The starting design was an antibody Fv set against a mostly helical bacterial target, the transcription elongation factor GreA/GreB N-terminal domain-containing protein.

Target sequence: MEKLSISDWKKKLKMLEEEDLPKAMARVGESASTGDWNENAEFEDAERQLEVIRQRINDIRSLIKSLEAKKKK

Starting design: VH: QVQLQESGPGLVKPSETLSLTCTVSGFSMILYFLHWVRQAPGKGLEWLGVIYGFGVPHYNTPFTSRLTISVDTSKNQFSLKLSSVTAADTAVYYCARSLVTYFDHWGQGTLVTVSS VL: EIVLTQSPDFQSVTPKEKVTITCRASQSVRKRLHWYQQKPDQSPKLLIKHASELMSGIPSRFSGSGSGTDFTLTINSLEAEDAATYYCQQGSGFPFTFGQGTKLEIK

Here is the predicted structure of the unmutated complex.
Amino acid sequence: MEKLSISDWKKKLKMLEEEDLPKAMARVGESASTGDWNENAEFEDAERQLEVIRQRINDIRSLIKSLEAKKKK
Amino acid sequence: QVQLQESGPGLVKPSETLSLTCTVSGFSMILYFLHWVRQAPGKGLEWLGVIYGFGVPHYNTPFTSRLTISVDTSKNQFSLKLSSVTAADTAVYYCARSLVTYFDHWGQGTLVTVSS
Amino acid sequence: EIVLTQSPDFQSVTPKEKVTITCRASQSVRKRLHWYQQKPDQSPKLLIKHASELMSGIPSRFSGSGSGTDFTLTINSLEAEDAATYYCQQGSGFPFTFGQGTKLEIK
């Protein structure tokens, strides 16, 4: 944990924003496109996963901001 | 501050292609679902379609043969093209974003009139 | 596609009165039913998400209820600024659809 630099966290953030999030959004979109509303458990699961990824992005952004503020005056 | 703004010609001739651009600021486009919605004068709201991820679109069924939605992340823009327009396509066109299921921010809207 | 039917289409109301608008879905949308206010020449404004969750900055006189197919938007004490058209919208899957709208006017 203490071994991760600001650069390491930014690299993780980039992967979340450019790879993980678009994939989760694609899963939501594919699930939303099915015609079976009564059995749309895939949509509900995909929606929950997407919210988890967005929360991780927000947490890492806050951590980077905190670390950058600590590094300078 | 999240902002969406439609731009494009306000007058389009019948049988031609209606082309609009939504320019966004204050958020990263890849993080959201990006939609076009229209409203004919004096009428209700009609969802046209969405684009998300790295350019995956989904169109409302009546529009699948005429509508193209595209995205240019380098310009912070997404676009609508509606071909073979008629007077029935006269409407205020809105761009909007959603987190998933609801539209939390909308553009101002732009009136497009289809007339000779 | 899921059809949303609002009632009434139009209502002329006296200030301070309670107003109730209904939205019925042709099949269950669970709680993925959202309410918008649209004033003349303006874009829609999100009031309530997920049937009952009031958005930040929206007056507490607005409330929503329901789940499944039957939903209600309530304005507990109507103010003049509430004259607008109100739309329900389902987000249970594509295509997203809107109710036909309910126009409220001041008597």
């Amino acid at each position: 944990m203490e071994k991760l630099s600001i650069s390491d966290w930014k690299k993780k953030l980039k992967m979340l924003e450019e790879e993980d999030l678009p994939k989760a959004m694609a899963r939501v979109g594919e699930s939303a496109s099915t015609g079976d509303w009564n059995e749309n458990a895939e949509f509900e699961d995909a929606e929950r996963q997407l919210e988890v990824i967005r929360q991780r992005i927000n947490d890492i952004r806050s951590l980077i901001k905190s670390l950058e503020a600590k590094k300078k005056k | 501050q999240v902002q969406l703004q439609e731009s494009g010609p306000g007058l389009v001739k019948p049988s031609e292609t209606l082309s609009l651009t939504c320019t966004v600021s204050g958020f990263s486009m890849i993080l959201y679902f990006l939609h076009w919605v229209r409203q004919a004068p004096g009428k209700g709201l009609e969802w046209l379609g969405v684009i998300y991820g790295f350019g995956v679109p989904h169109y409302n069924t009546p529009f699948t043969s005429r509508l193209t939605i595209s995205v240019d992340t380098s310009k912070n823009q997404f676009s609508l093209k509606l071909s073979s327009v008629t007077a029935a396509d006269t409407a205020v066109y809105y761009c909007a974003r959603s987190l998933v299921t609801y539209f939390d921010h909308w553009g101002q809207g732009t009136l497009v009139t289809v007339s000779s | 596609e899921i059809v949303l039917t609002q009632s009434p289409d139009f209502q002329s109301v006296t200030p301070k009165e309670k107003v109730t608008i209904t939205c019925r879905a042709s099949q269950s949308v669970r709680k993925r039913l959202h309410w918008y206010q649209q004033k003349p020449d303006q874009s829609p404004k999100l009031l309530i998400k997920h049937a009952s969750e009031l958005m930040s900055g929206i007056p507490s006189r607005f409330s929503g209820s329901g789940s499944g197919t039957d939903f209600t938007l309530t304005i507990n004490s109507l103010e003049a600024e509430d004259a607008a058209t109100y739309y329900c919208q389902q987000g249970s899957g594509f295509p997203f659809t809107f109710g036909q709208g309910t126009k409220l006017e001041i008597k």

Every structure here, and every gain, loss or tie, was computed rather than measured. Numbering is sequential along each chain. Binder residues carry VH or VL, and unprefixed residues belong to the target.

VH I30, VH L31 and VH F33 lay along the helices, covering E17, L21, M25, V28 and L50. VH Y52 rested on M25 and G29, and VH H58 hydrogen-bonded to S33. VH V100 and VH T101 met F43, beside salt bridges from VL R30 to E44 and from VL R32 to E44 and E47. Backbone hydrogen bonds tied VH L31 and VH L99 to R54, and VL F94 to A32.

Step 1 was VL R32->Y, replacing the arginine that lay against F43 and paired with E44 and E47. With tyrosine installed, the design was predicted to be a superior binder, and it became the running best. The ring packed against F43 and E47 and hydrogen-bonded to E47. An aromatic face with a polar tip apparently suited this patch better than salt bridges, which often earn little when exposed to water.

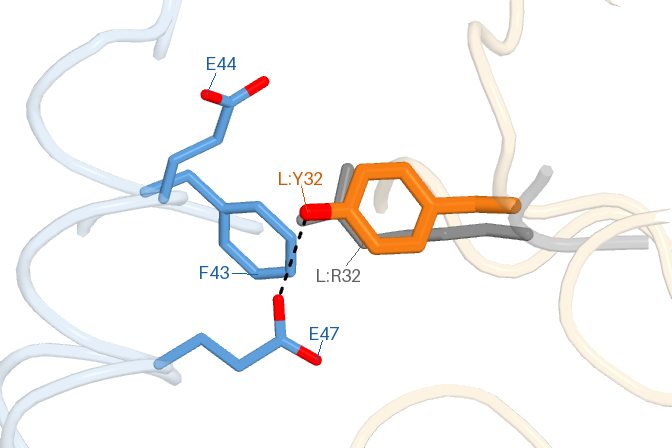
VL R32->Y beside F43, E44 and E47, with the old side chain gray, the new one orange and target residues blue. The close-ups each come from a single predicted structure, whose polar contacts are dashed; the description keeps to bonds found in a majority of the models.

Step 2, VH L99->D, changed a leucine that leaned on R54 and bonded to it through the backbone. According to the structural model, binding was essentially unaffected, so the running best stood. Aspartate kept the backbone bond and formed a salt bridge with R54, but also sat near the negative E51. Attraction and repulsion may have roughly cancelled.

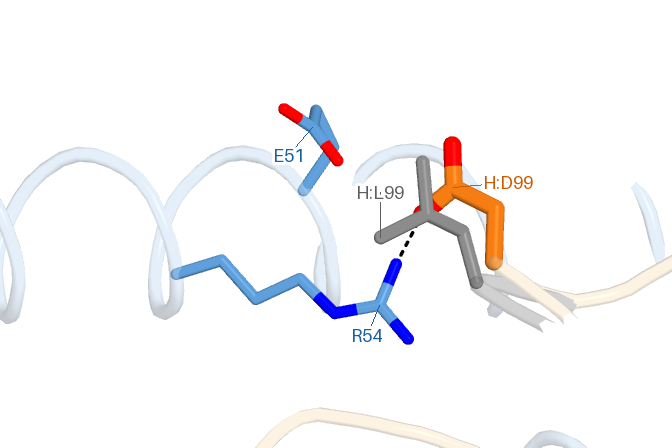
VH L99->D with E51 and R54.

Step 3 paired VH I30->L with VL G93->D. The isoleucine had been resting on E17 and L21, while the glycine only grazed A32 and W37. The pair sharply lowered predicted affinity. Leucine merely brushed L21 and M25, and although aspartate hydrogen-bonded to W37 and some contacts appeared elsewhere, VH S28 lost its bond to R61 and VH F33 left L50. The interface seems to have shifted, though either substitution could be responsible.

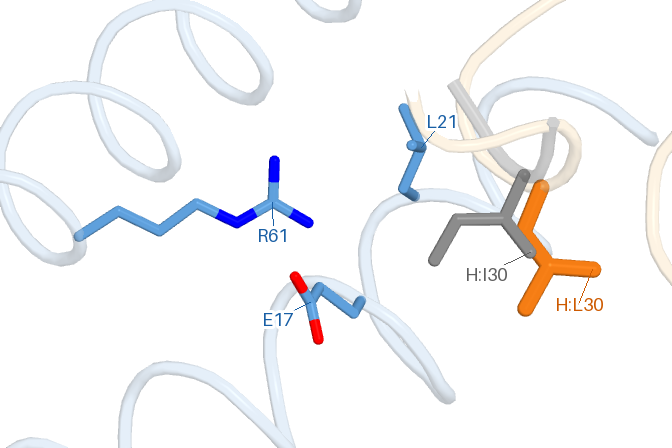
VH I30->L with E17, L21 and R61.

Step 4 combined VH F33->Y, at the ring covering M25, V28 and L50, with VH T101->M, at a contact with F43. With both installed, the design was expected to be an inferior binder. Tyrosine bonded to the M25 backbone but gave up V28. Methionine reached V28 and F43, while VH V100 lost F43. The larger side chains may have crowded a hydrophobic patch that was already well filled.

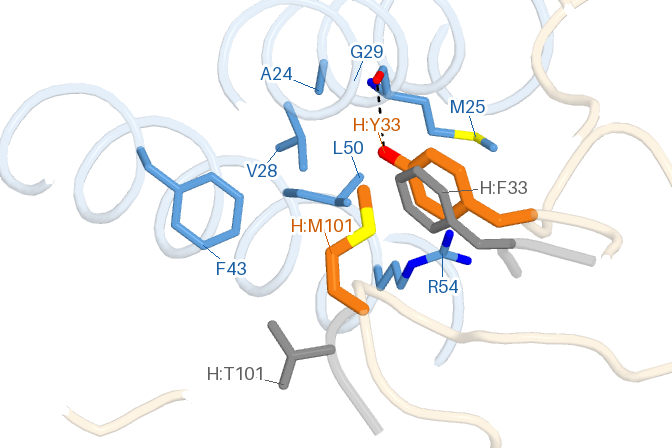
VH F33->Y and VH T101->M among M25, V28, F43 and L50.

Step 5 tried VL Y32->Q, where tyrosine packed against F43 and E47 and bonded to the latter. In the model, this greatly decreased binding. Glutamine preserved the hydrogen bond but lost the packing, and the bond from VH S28 to R61 also disappeared. Read alongside step 1, this single substitution suggests that the ring supplied much of tyrosine's value.

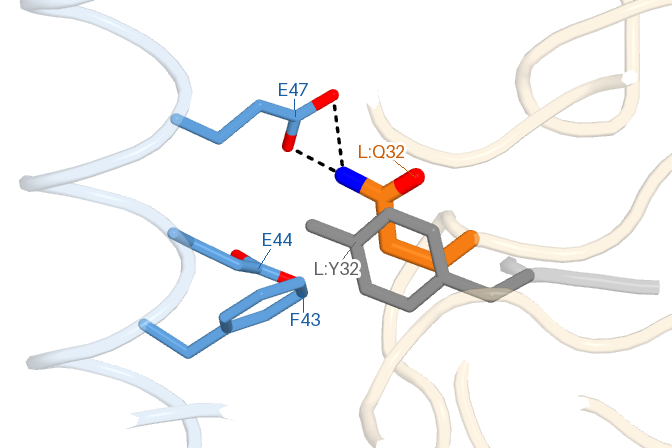
VL Y32->Q with F43, E44 and E47.

Step 6 brought VH S28->W and VL G93->V, replacing the serine bonded to R61 and the glycine near A32 and W37. Together they lowered computed affinity. Tryptophan lay against R61 without the hydrogen bond, and valine touched G35 and W37. The added packing may have been poor compensation for a polar bond, or valine may have strained its loop.

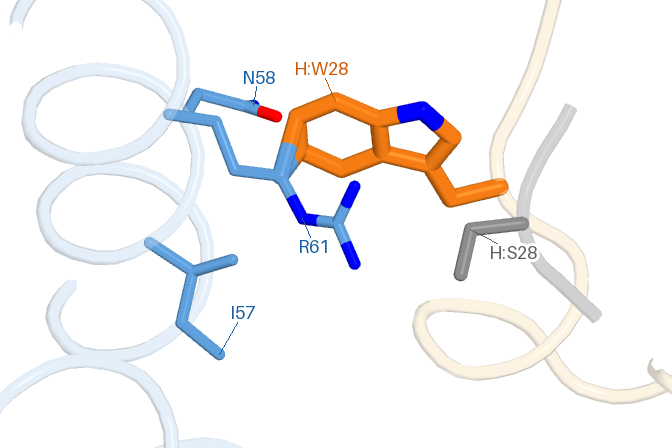
VH S28->W with I57, N58 and R61.

Step 7 made three substitutions: VH Y32->L, VH F54->S and VL G93->F. VH F54 had covered E17 and P22, whereas VH Y32 only skimmed M25 and R54 and the glycine made little contact. The resulting binder was predicted to be far inferior. Leucine stayed marginal, serine found no steady partner, and the new phenylalanine reached G35 and N40. Lost aromatic packing might have contributed, but the three effects cannot be separated.

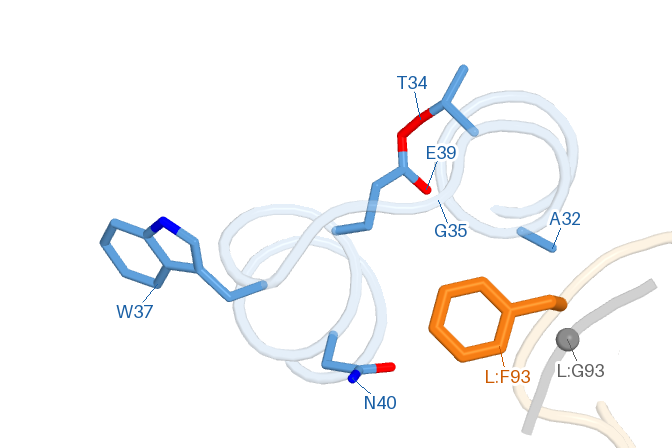
VL G93->F with A32, G35, W37 and N40.

Step 8 introduced VH G53->Y, VH V100->K and VL S92->I. The valine had sat on F43 and E47, with the glycine lightly touching P22 and M25 and the serine just reaching W37 and F43. Modelled binding fell steeply. Lysine kept only E47, tyrosine made little contact, and isoleucine met W37, while packing against L21, G29 and S33 was lost elsewhere. Extra bulk in three loops plausibly disturbed the fit.

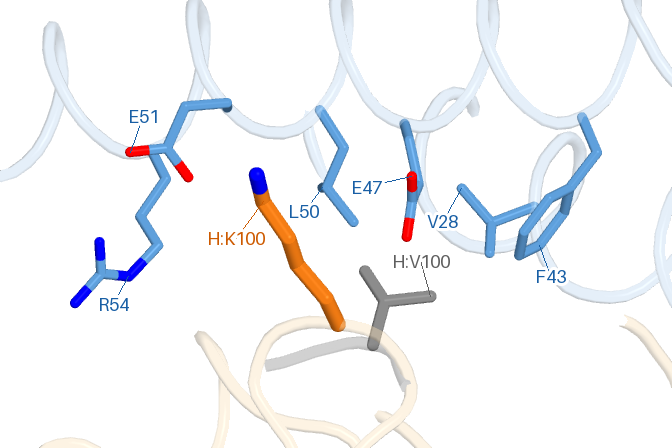
VH V100->K with F43, E47, L50 and E51.

Step 9 tested VH L31->R, VH F54->M and VH S98->D. The leucine had contacted L21 and I57 and made a backbone bond to R54, the phenylalanine had covered E17 and P22, and the serine had grazed R54. The effect on predicted affinity was a large drop. Arginine retained only L21, and neither of the other new residues held a steady contact. VH S28 and VH I30 lost their partners too, suggesting that the first VH loop had come loose.

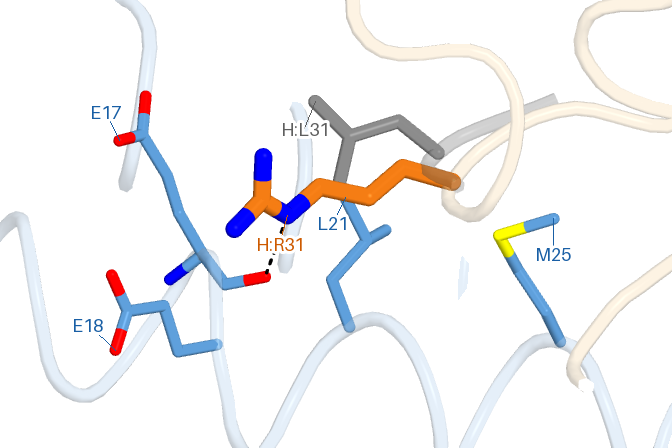
VH L31->R with E17, E18, L21 and M25, the old binder laid onto the new pose.

Step 10 combined VH F54->A, VL G93->L and VL F94->Y. These replaced the ring on E17 and P22, the glycine near W37, and the ring on G29 and A32. With all three installed, the binder was predicted to be about equivalent, and the running best stayed. Alanine had no stable contact, leucine touched G35, and tyrosine added S33 while keeping the backbone bond to A32. Either gains offset losses, or the VH F54 ring mattered less than its contacts implied.

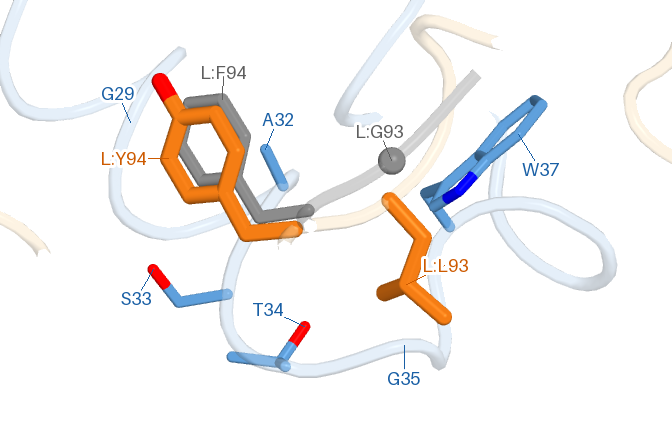
VL F94->Y and VL G93->L with G29, A32, S33, G35 and W37.

Step 11 paired VH L99->E, at the leucine against R54, with VL S92->A, at the serine skimming W37 and F43. According to the model, the pair increased binding, and both substitutions entered the running best. Glutamate kept the backbone bond to R54 but sat near the like-charged E51, and alanine remained peripheral. Elsewhere, VL S28 gained packing against N38 and VH H58 lost its packing against S33. These contacts do not readily explain the gain.

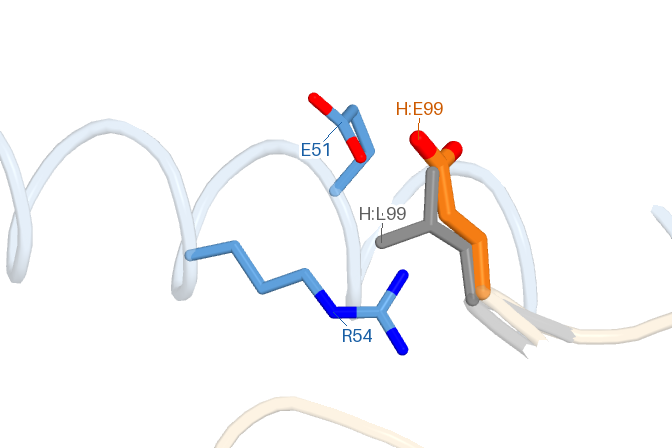
VH L99->E with E51 and R54.

Step 12 made VH L31->I, VL Y32->T and VL G93->D. The leucine had engaged L21, I57 and R54, the tyrosine F43, E44 and E47, and the glycine very little. Predicted affinity fell a long way. The model could not place this binder with confidence, so there were no new contacts to interpret. Removing the VL Y32 ring is one plausible cause, given step 5.

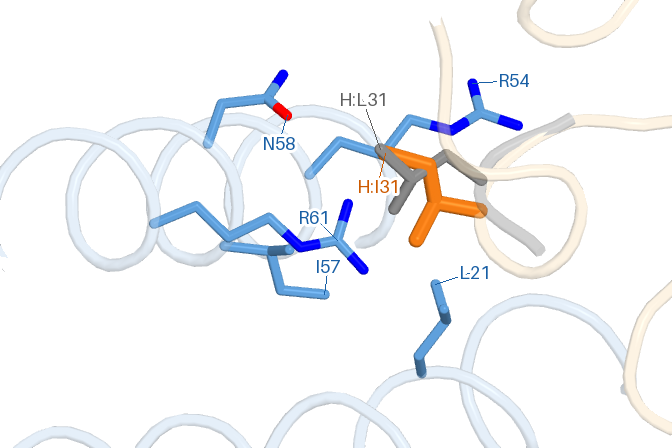
VH L31->I with L21, R54 and I57.

Step 13 applied VH S28->K, VH F33->G and VH V100->G. The serine had bonded to R61, and the two hydrophobic residues had covered M25, V28, L50, F43 and E47. So altered, the design was expected to be a much poorer binder. Again no reliable pose emerged. The two glycines probably stripped away central packing and made their loops more flexible.

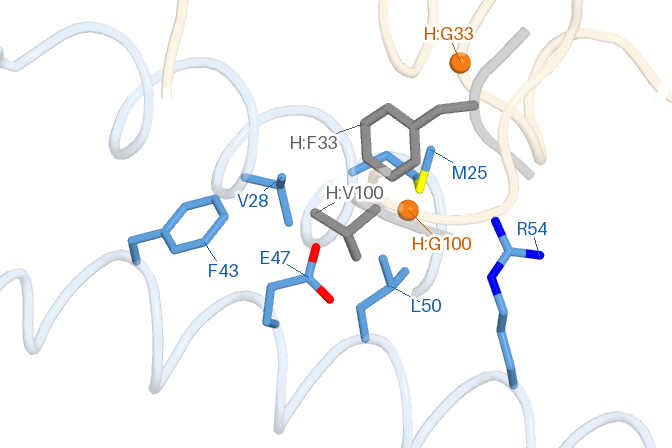
VH V100->G and VH F33->G with M25, V28, F43, E47 and L50.

Step 14 changed the third VL loop with VL G91->P, VL G93->L and VL F94->L. The glycines had lightly touched F43, A32 and W37, while the phenylalanine lay on G29 and A32 and shared a backbone bond with A32. Binding decreased greatly in the model. Proline grazed W37, VL L93 met D36, and VL L94 moved to W37 without the backbone bond. Despite some new VH contacts, VH S28 and VH I30 lost their hold, so the reshaped loop may have tilted the whole Fv.

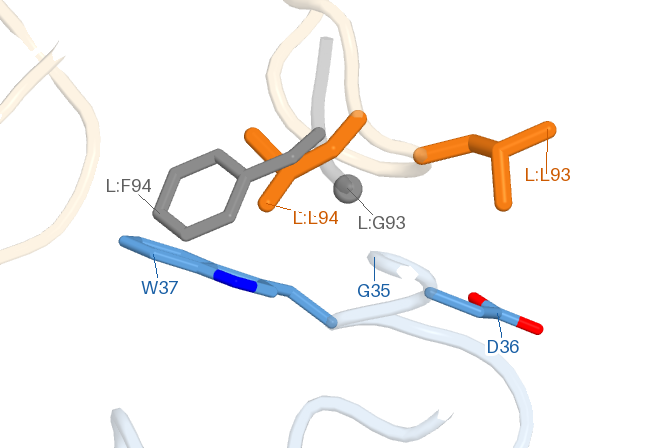
VL F94->L and VL G93->L with G35, D36 and W37, the old binder laid onto the new pose.

Step 15 brought VH Y52->N, VH H58->Y and VL F94->Y. The old tyrosine had touched M25 and G29, the histidine had bonded to S33, and the phenylalanine had covered G29 and A32. This set raised predicted affinity and became the running best. Asparagine kept M25, both new tyrosines packed against G29 and S33, and VH Y58 bonded to the E30 backbone. VL Y94 preserved the A32 contacts, while VH F54 shifted from E17 and E18 to L21 and M25. Small helix residues leave a shallow surface that probably suits flat rings, though no single substitution can take the credit.

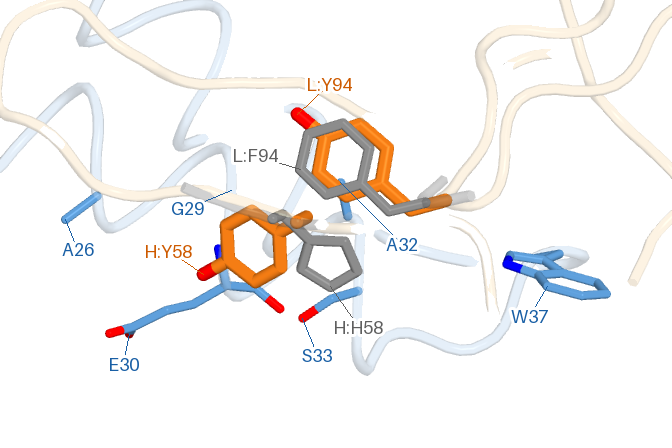
VL F94->Y and VH H58->Y with G29, E30, A32 and S33.

Step 16 tried VH Y58->L and VH E99->Q, changing the ring on G29, E30 and S33 and the glutamate whose backbone bonded to R54. With these installed, the binder was predicted to be inferior. Glutamine added a hydrogen bond to R54, but leucine scarcely reached the helix, and VL Y94 lost G29 and S33. The two tyrosines may support each other, although removing the charge could also have mattered.

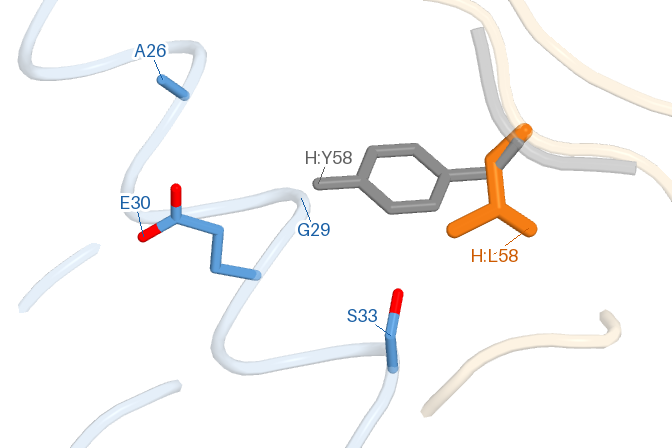
VH Y58->L with A26, G29, E30 and S33.

Step 17 was VL A92->E, at an alanine in slight contact with W37, N40 and F43. According to the structural model, it decreased binding. Glutamate hydrogen-bonded to N40, which VL R30 now touched too, but VH Y58 lost G29 and its bond to E30, and VL S28 left N38. The local gain seems to have cost a better fit elsewhere.

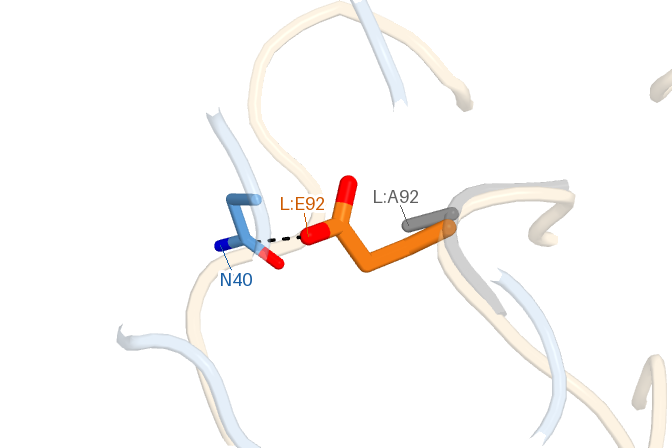
VL A92->E with N40.

The best design overall came from step 15 and carried VH Y52->N, VH H58->Y, VH L99->E, VL R32->Y, VL S92->A and VL F94->Y. It was predicted to bind far better than the start, with a confidently modelled interface.

Final design: VH: QVQLQESGPGLVKPSETLSLTCTVSGFSMILYFLHWVRQAPGKGLEWLGVINGFGVPYYNTPFTSRLTISVDTSKNQFSLKLSSVTAADTAVYYCARSEVTYFDHWGQGTLVTVSS VL: EIVLTQSPDFQSVTPKEKVTITCRASQSVRKYLHWYQQKPDQSPKLLIKHASELMSGIPSRFSGSGSGTDFTLTINSLEAEDAATYYCQQGAGYPFTFGQGTKLEIK

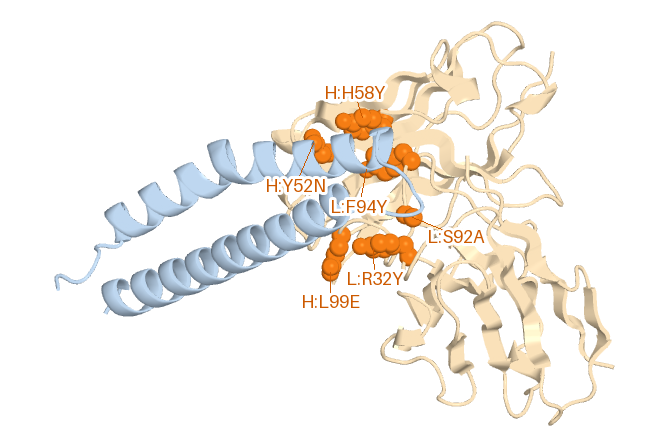
The final complex, with the target pale blue, the binder pale orange and side chains that differ from the start as orange spheres.

Against this target, the predictions most clearly favor tyrosine at VL 32, where it can pack against F43 and hydrogen-bond to E47. They also favor tyrosines at VH 58 and VL 94 over G29 and S33, a gain seen together with asparagine at VH 52. The hydrophobic stretch from L21 through M25 and V28 to F43 and L50 appears best served by keeping VH I30, VH L31, VH F33 and VH V100. Around it, the favored design holds hydrogen bonds from VH S28 to R61 and from the binder's backbone to R54 and A32. An acid at VH 99 is tolerated, and glutamate there was favored alongside a small alanine at VL 92.

The predictions argue against removing the VL 32 ring or putting glutamate at VL 92. Less directly, since the substitutions came in groups, they discourage charging or hollowing out the hydrophobic contacts, and no design that enlarged VL G93 came out ahead. A new hydrogen bond or salt bridge was seldom enough to improve modelled binding, especially when existing packing was lost with it.